The binder covered a surface built around an exposed β-strand edge, flanked by a short helix and several loops, on a restriction endonuclease domain-containing protein from Nostocales. All structures and binding effects described here were predicted by computation rather than measured.

Target sequence: MQPTISIPQHWEYPRFTLGQRTKQGLIIGIEYNPANTQLAYQYGHGWRYTVLPNKNSEEVRHYSDDQIQMLSLAEIQQQLQAEIEEHQQHIKALQQQLITITGARNNG

Starting minibinder, 70 residues: MISVKIEFKKVGKNELLITREIYDGDKIINKTWYQIPEEDLEKYLKKIKKYFLENLESSYKYYEKKKKKQ

Here is the predicted structure of the unmutated complex.
């Protein structure tokens, strides 16, 4: 179940949600900077997003609403297929390690 | 007076929702939400720590300085 975020009544609604995949990566954080705050002066008024470019990235990146682009359906399908293939390769690697360990004992 | 409220809430099966609210008295002046895997908590906290701490410190200094001028 995805969490429901509670947005104060006077704030605008964000364009993207936690857990959404985008061209910039996975949204793992959102933040709102009201007008006349230090963060609004430094980063801009409004919504900011913390994005993980890929699951192995050491660093996250921070974007405003206008710097994030939605994925097309075709792009989402391509990313999901690539992720499935990666998991399949990982499973094969673990199965090979298991076979190697079992074979070492049997050949003794 | 600047105050900070941080909450951790378990959501779904394996994730944590981390929220931070910054207040000036009774008025909320910033809110941040993060959703991260529970099993990788330390790894993800390390990734967000720099931004999380730096912008909090900047906000605190700015509001303390601004209040002294008034």
């Amino acid at each position: 179940m995805q969490p429901t975020i509670s947005i104060p009544q006077h704030w605008e609604y964000p364009r993207f949600t936690l857990g959404q995949r985008t061209k910039q990566g996975l949204i793992i954080g959102i933040e709102y900077n009201p007008a006349n705050t230090q963060l609004a002066y430094q980063y801009g008024h409004g919504w900011r997003y913390t994005v993980l470019p890929n699951k192995n990235s050491e660093e996250v990146r921070h974007y405003s609403d206008d710097q994030i682009q939605m994925l097309s359906l075709a792009e989402i399908q391509q990313q999901l297929q690539a992720e499935i293939e990666e998991h399949q390769q990982h499973i094969k690697a673990l199965q090979q390690q298991l076979i190697t360990i079992t074979g070492a004992r049997n050949n003794g | 007076m600047i105050s900070v409220k941080i909450e951790f809430k378990k959501v779904g099966k394996n994730e944590l929702l981390i929220t931070r609210e910054i207040y000036d008295g009774d008025k909320i002046i910033n809110k941040t939400w993060y959703q991260i895997p529970e099993e990788d908590l330390e790894k993800y906290l390390k990734k967000i720590k720099k931004y999380f701490l730096e912008n909090l410190e900047s906000s605190y200094k700015y509001y303390e300085k601004k209040k002294k001028k008034q």

The binder's third strand paired with that edge, its K31, W33 and Q35 forming backbone hydrogen bonds with target Y32, I30 and I28. Its helix stretched from target L52 and V60 to Q38 and L39. In the middle, target E31 formed a salt bridge with binder R20 and hydrogen bonds with binder N30, T32, Y51 and N55. Each mutant was made from, and compared with, the current lead, initially this design. All mutations were in the binder.

## Mutant 1: N30D and N55F

N30D with N55F gave a large predicted loss. Both asparagines, one on the third strand and one on the helix, had hydrogen-bonded to target E31 and touched L39. The mutant could not be placed reliably. Aspartate may have repelled the glutamate, and phenylalanine may have been too bulky, but the effects were not separable.

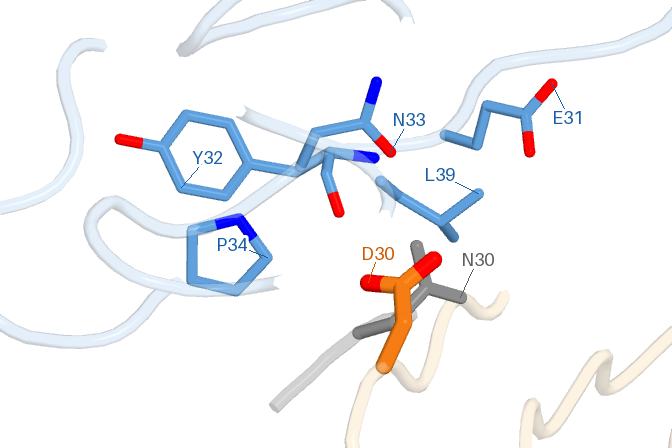
Binder N30D, with the old side chain gray and the new one orange, near target E31, N33 and L39 in blue. These views use one predicted model apiece and draw its polar contacts as dashes; the text goes by what most predictions agree on, which may be fewer bonds.

## Mutant 2: Y34K and K47L

Y34K and K47L were predicted to be strongly deleterious. On the binder's strand, Y34 had covered target G29 and hydrogen-bonded to T50, while helix residue K47 had bonded to the backbone of target S57. No trustworthy complex emerged. Lysine plausibly replaced the flat ring poorly, and a leucine side chain could donate no hydrogen bond.

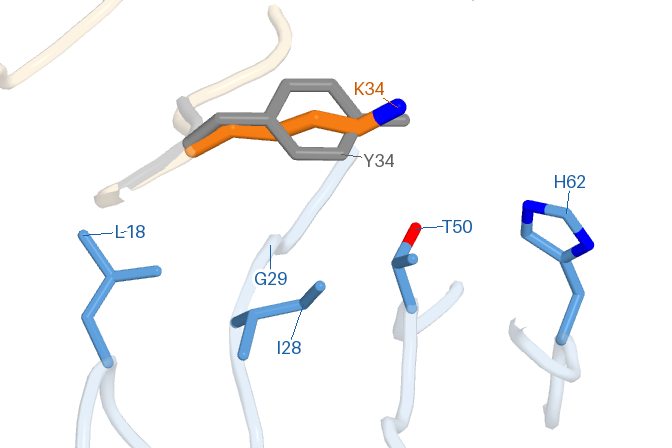
Binder Y34K near target I28, G29 and T50.

## Mutant 3: W33Y and K47R

Predicted affinity was higher with W33Y and K47R, and this mutant became the current lead. The tyrosine kept the strand pairing and the contacts with target I5, I30 and W47, while adding a hydrogen bond to the backbone of target S6. The arginine retained target L52 and S57 but lost V60.

Elsewhere, binder L17 and K31 gained contacts with target I5 and P8, and binder N55 bonded to target Y43. Closer engagement of the target's N-terminal loop was a plausible explanation, although neither mutation was tested alone.

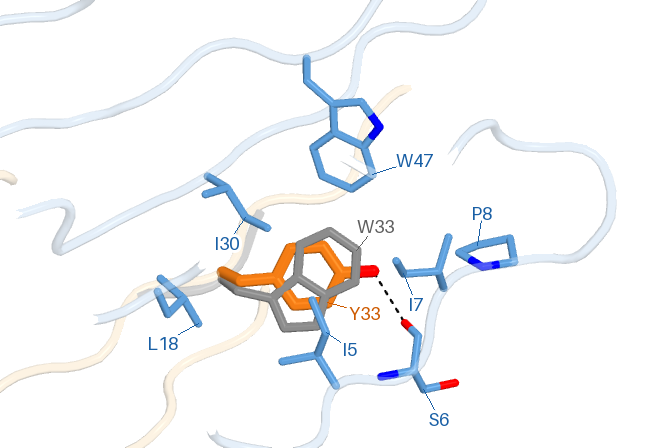
Binder W33Y among target I5, S6, I30 and W47.

## Mutant 4: Q35R and Y62K

The mutant carrying Q35R and Y62K was far inferior by the score. Binder Q35 had paired with target I28 and rested against P3 and L18, while binder Y62 had touched target Q38 from the helix. Long, positively charged side chains may have suited these sites poorly, but the modelled placement was too uncertain to tell.

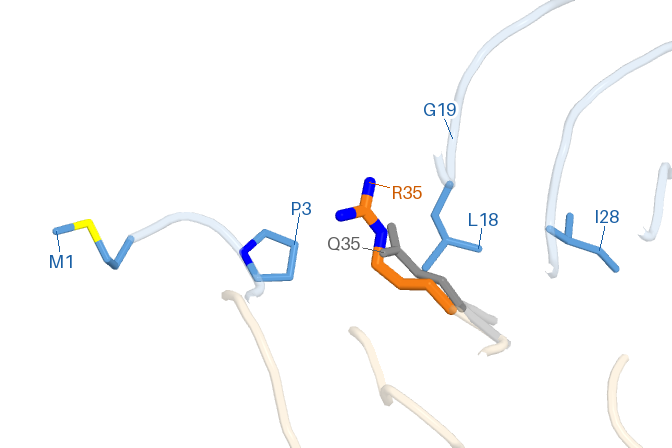
Binder Q35R near target P3, L18 and I28.

## Mutant 5: Q35N and Y51D

A predicted loss followed Q35N and Y51D. The asparagine kept the glutamine's contacts. On the helix, binder Y51 had hydrogen-bonded to target E31 and R48 and lain against Y43 and H62, whereas aspartate reached only H62. Binder R20 and T32 also lost their bonds to target E31, suggesting that a second carboxylate disturbed this polar network.

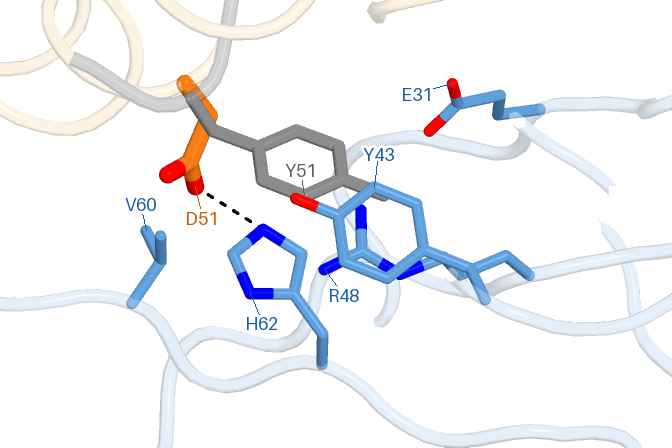
Binder Y51D among target E31, Y43, R48 and H62.

## Mutant 6: R47T and S58Y

Two helix mutations, R47T and S58Y, lowered predicted affinity. Threonine touched target V60 but gave up L52 and the S57 backbone bond, probably for lack of reach. Tyrosine kept the serine's bonds to target Q38 and Q42 and added packing along that helix. This apparently did not compensate, and binder T32 and Y51 also lost their hydrogen bonds to target E31.

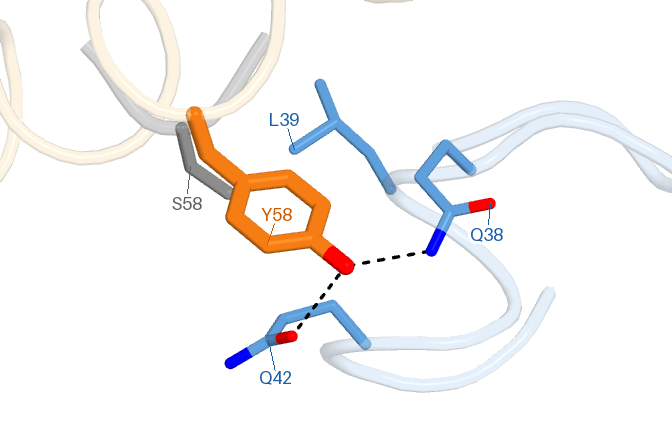
Binder S58Y beside target Q38, L39 and Q42.

## Mutant 7: I29V and R47K

I29V and R47K produced a predicted gain, and both were carried forward in the current lead. Valine, on the third strand, touched target T37 as isoleucine had. The restored lysine kept target L52 and S57, regained V60 and added a bond to the E58 backbone. A closer fit of lysine to this loop seemed likely, although valine may have contributed.

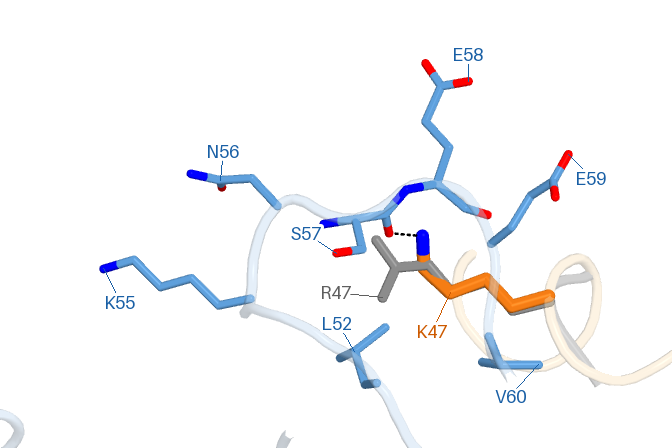
Binder R47K near target L52, S57, E58 and V60.

## Mutant 8: V29S and Y34S

With V29S and Y34S, predicted affinity was much lower. Binder S29 still met target T37, but S34 only grazed target L18, I28 and G29, where the ring had covered G29 and T50. Binder Y44 also lost target L52. Because glycine has no side chain, this patch probably needed a large binder residue to fill the space above it.

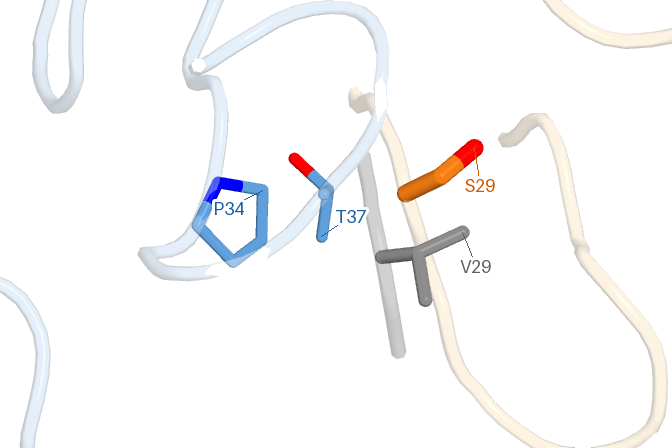
Binder V29S beside target P34 and T37.

## Mutant 9: I28V and Y51I

The pairing of I28V with Y51I was inferior by the score. Valine preserved the strand's contact with target W11. Isoleucine at position 51 retained only target H62, losing Y43 and the hydrogen bonds to E31 and R48. As with aspartate, the result suggested that the site favored tyrosine's combination of a ring and a distant hydroxyl.

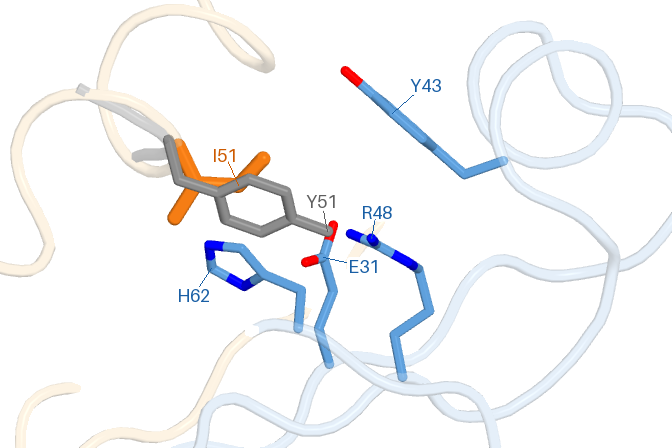
Binder Y51I among target E31, Y43, R48 and H62.

## Mutant 10: Y33P and K47N

Y33P together with K47N brought a large predicted loss. Binder Y33 had paired with target I30 in the middle of the strand, and K47 had reached the backbone of target S57 and E58. No dependable binding mode was found. Proline, lacking a backbone NH, probably broke the pairing, and asparagine may have been too short for the loop.

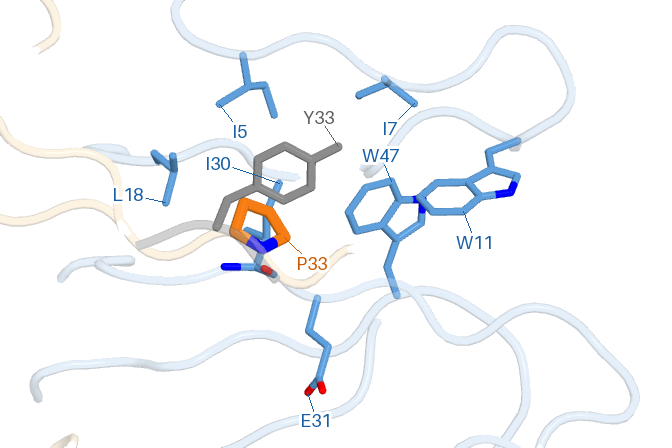
Binder Y33P, laid onto the earlier design's pose, near target I5, I30 and W47.

## Mutant 11: I28V and N30Y

I28V and N30Y were predicted to be highly deleterious. Binder I28 had touched target W11, and N30 had hydrogen-bonded to target E31 and N33. The new contacts could not be assigned with confidence. Since valine had preserved the W11 contact in mutant 9, suspicion fell on the bulky tyrosine in a compact polar site.

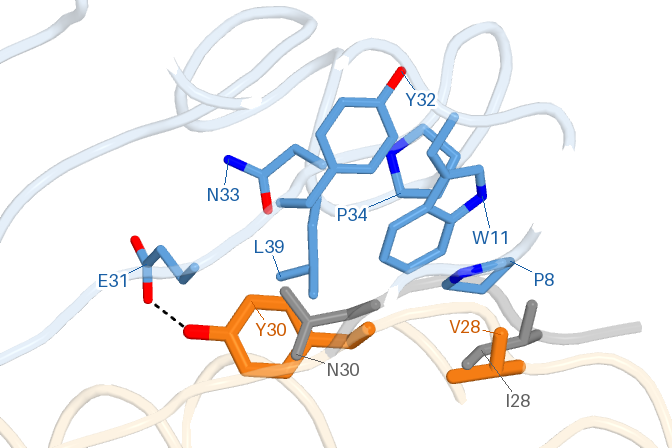
Binder N30Y and I28V near target W11, E31, N33 and L39.

## Mutant 12: Y33W and Y63S

Predicted affinity was lower after Y33W and Y63S. Tryptophan kept target I5, I30 and W47 but lost S6, and binder L17 parted from target I5. On the helix, Y63 had only brushed target Q38, and serine made no lasting contact. Either the looser hold on the target's loop or an effect within the binder's helix could have been responsible.

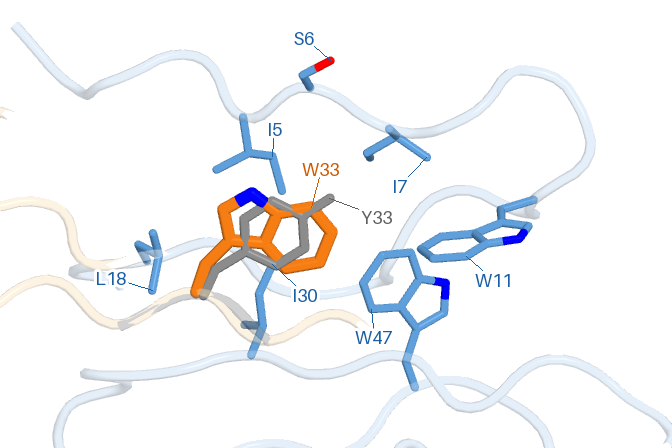
Binder Y33W among target I5, S6, I30 and W47.

## Mutant 13: N55M and S58E

N55M with S58E was predicted to be neutral, and the current lead stayed. Methionine exchanged the asparagine's hydrogen bonds to target E31 and Y43 for packing against them. Glutamate bonded to target Q42, which serine had scarcely reached, and binder E54 gained a bond to target Y43. The new contacts may have balanced those lost.

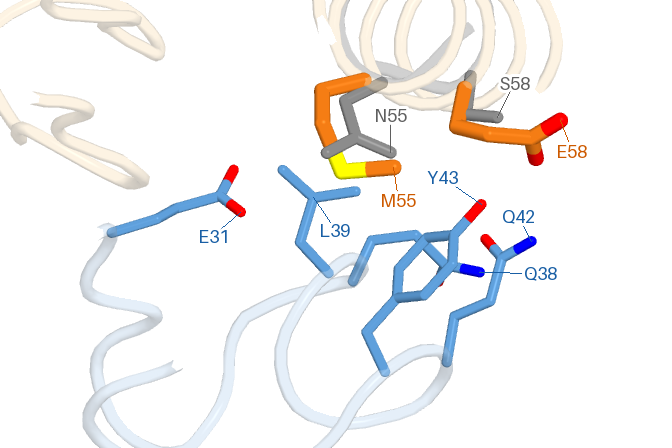
Binder N55M and S58E near target E31, Q42 and Y43.

## Mutant 14: T32V and S59G

T32V and S59G led to a predicted loss. Valine, shaped like threonine but lacking its hydroxyl, still touched target E31 without bonding to it. Binder Y51 also lost its bonds to target E31 and R48. Serine 59 had made only marginal contact, but glycine could have destabilized the binder's helix, so the weakened polar network was not the only candidate.

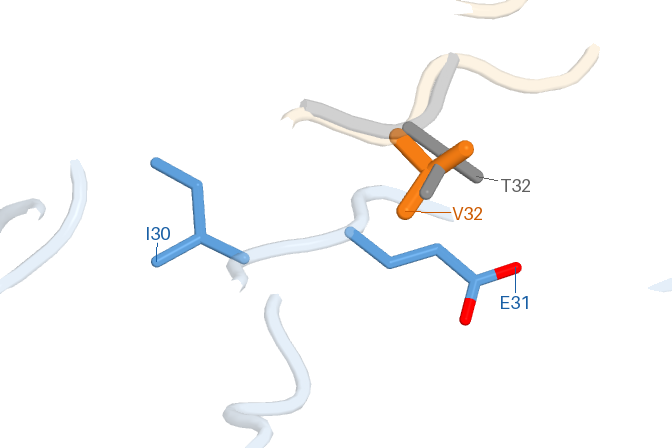
Binder T32V beside target I30 and E31.

## Mutant 15: N30I and K31W

By the score, N30I with K31W was far inferior. Binder N30 had bonded to target E31 and N33, while K31 had paired with target Y32 and leaned on W11. The mutant's position on the target remained unresolved. Isoleucine removed a hydrogen-bonding amide, as the other substitutions at position 30 had, and tryptophan may have crowded the target's loop.

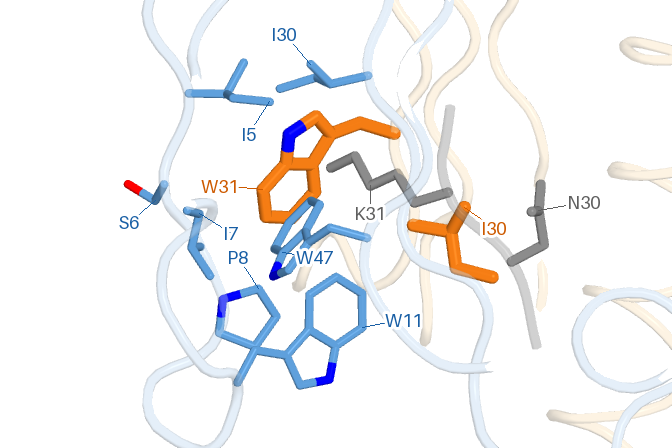
Binder K31W and N30I with target P8, W11, I30 and W47.

## Mutant 16: Y33W and Q35E

Y33W and Q35E left predicted affinity about unchanged and were not kept. Glutamate preserved the contacts with target L18 and I28. Tryptophan again lost target S6, and binder L17 again lost target I5. Either glutamate offset a cost, or tyrosine's advantage was small and Y63S mattered in mutant 12.

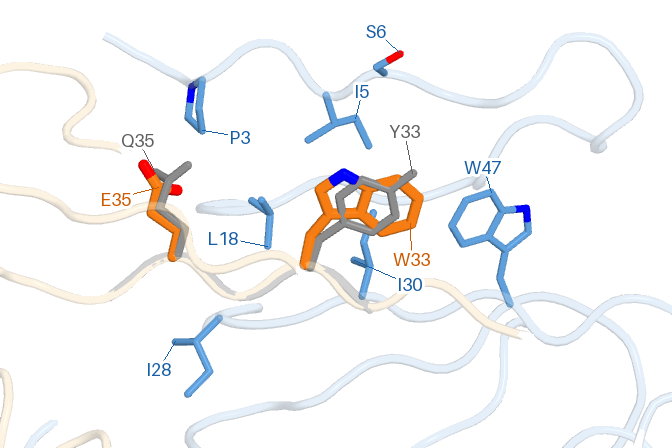
Binder Y33W and Q35E near target I5, S6, L18 and I28.

## Mutant 17: L17F and S59N

A large predicted loss accompanied L17F and S59N. On the binder's second strand, leucine had contacted target I5, whereas phenylalanine met target L18 instead. Asparagine settled against target L39, which serine had only skimmed. Since mutant 16 had also lost the I5 contact, these changes did not readily explain so large an effect.

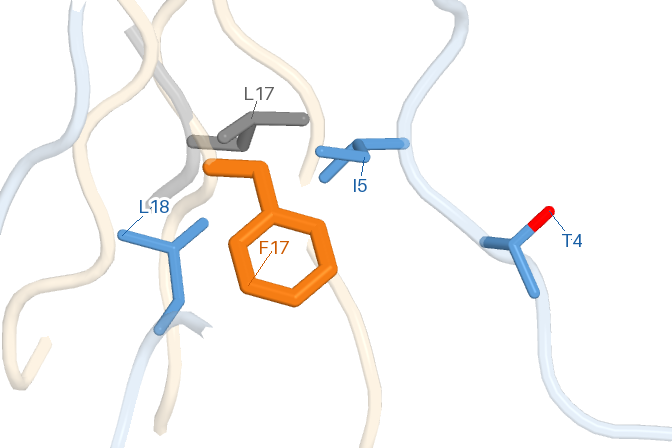
Binder L17F near target T4, I5 and L18.

## Mutant 18: N55F and Y62R

N55F and Y62R made predicted affinity much lower. Phenylalanine stayed against target L39 but lost the bonds to E31 and Y43, and arginine hardly reached target Q38. Methionine had been tolerated at position 55 alongside S58E, so the rigid ring or the removal of binder Y62 may have mattered more than the missing bonds.

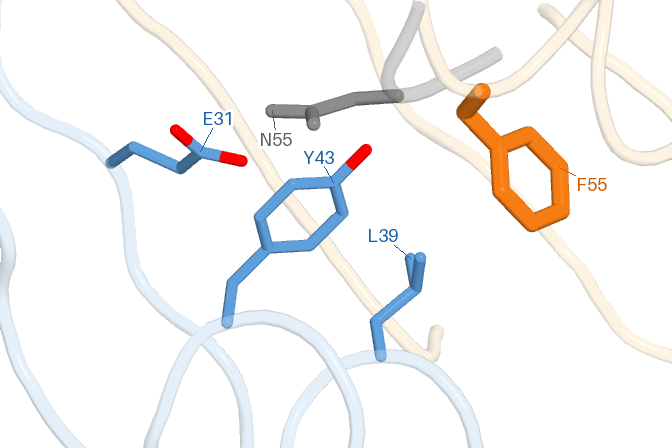
Binder N55F among target E31, L39 and Y43.

## Mutant 19: Y34F and Y62I

Y34F plus Y62I was predicted to be strongly deleterious. Phenylalanine still covered target G29 and T50, and isoleucine still met target Q38. Binder Y51 lost target Y43, but that had also happened in neutral mutant 13, so the contacts left this result unexplained. The Y34 hydroxyl may have mattered, since this residue had bonded to target T50 in some earlier models.

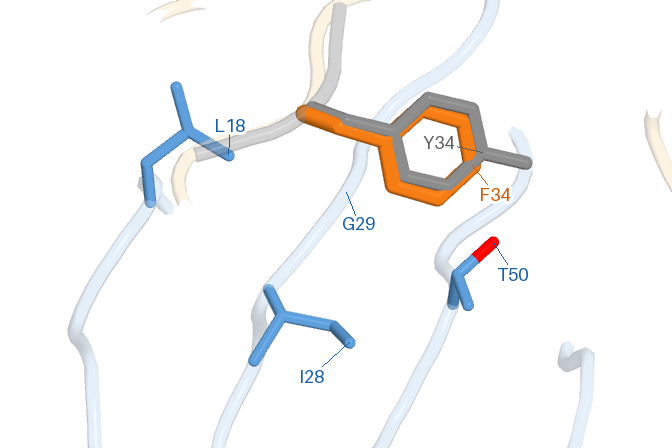
Binder Y34F near target I28, G29 and T50.

## The resulting design

The best design overall was mutant 7, far superior to the start by the score and with a confidently predicted interface. It differed from the start only by I29V and W33Y, because position 47 had returned to lysine.

Final sequence: MISVKIEFKKVGKNELLITREIYDGDKIVNKTYYQIPEEDLEKYLKKIKKYFLENLESSYKYYEKKKKKQ

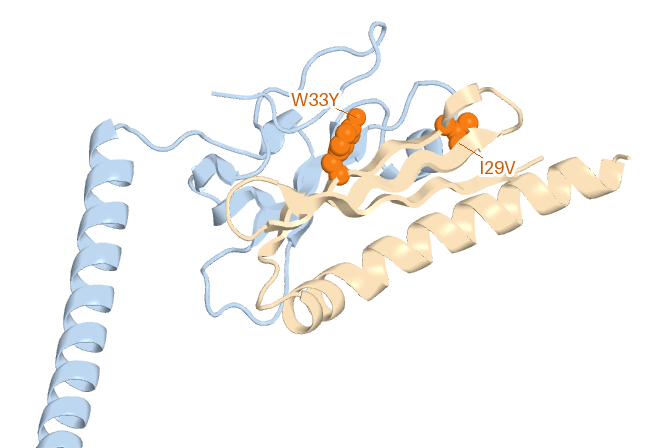
The final complex, with the target pale blue, the binder pale orange and the changed side chains, V29 and Y33, as orange spheres.

Because mutations came in pairs, preferences at single positions remained inferences. The predictions favored a binder strand paired with the target through positions 31, 33 and 35. They favored an aromatic residue at 33 against target I5, I30 and W47, with tyrosine also reaching S6, and a tyrosine at 34 over target G29 and T50. Small aliphatic side chains served at the margins, with binder L17, I28 and V29 meeting target I5, W11 and T37.

Around target E31, the predictions favored the positive charge of binder R20 and hydrogen-bond donors at N30, T32 and Y51. Position 55 took asparagine, or methionine when paired with binder E58. Elsewhere on the helix, they favored lysine at 47 for the backbone of target S57 and E58, and tyrosine at 62 beside target Q38. The changes to avoid, by these predictions, were proline in the pairing strand, aspartate near target E31, phenylalanine at 17 or 55, shorter uncharged residues at 47, and replacement of binder N30, Y34, Y51 or Y62.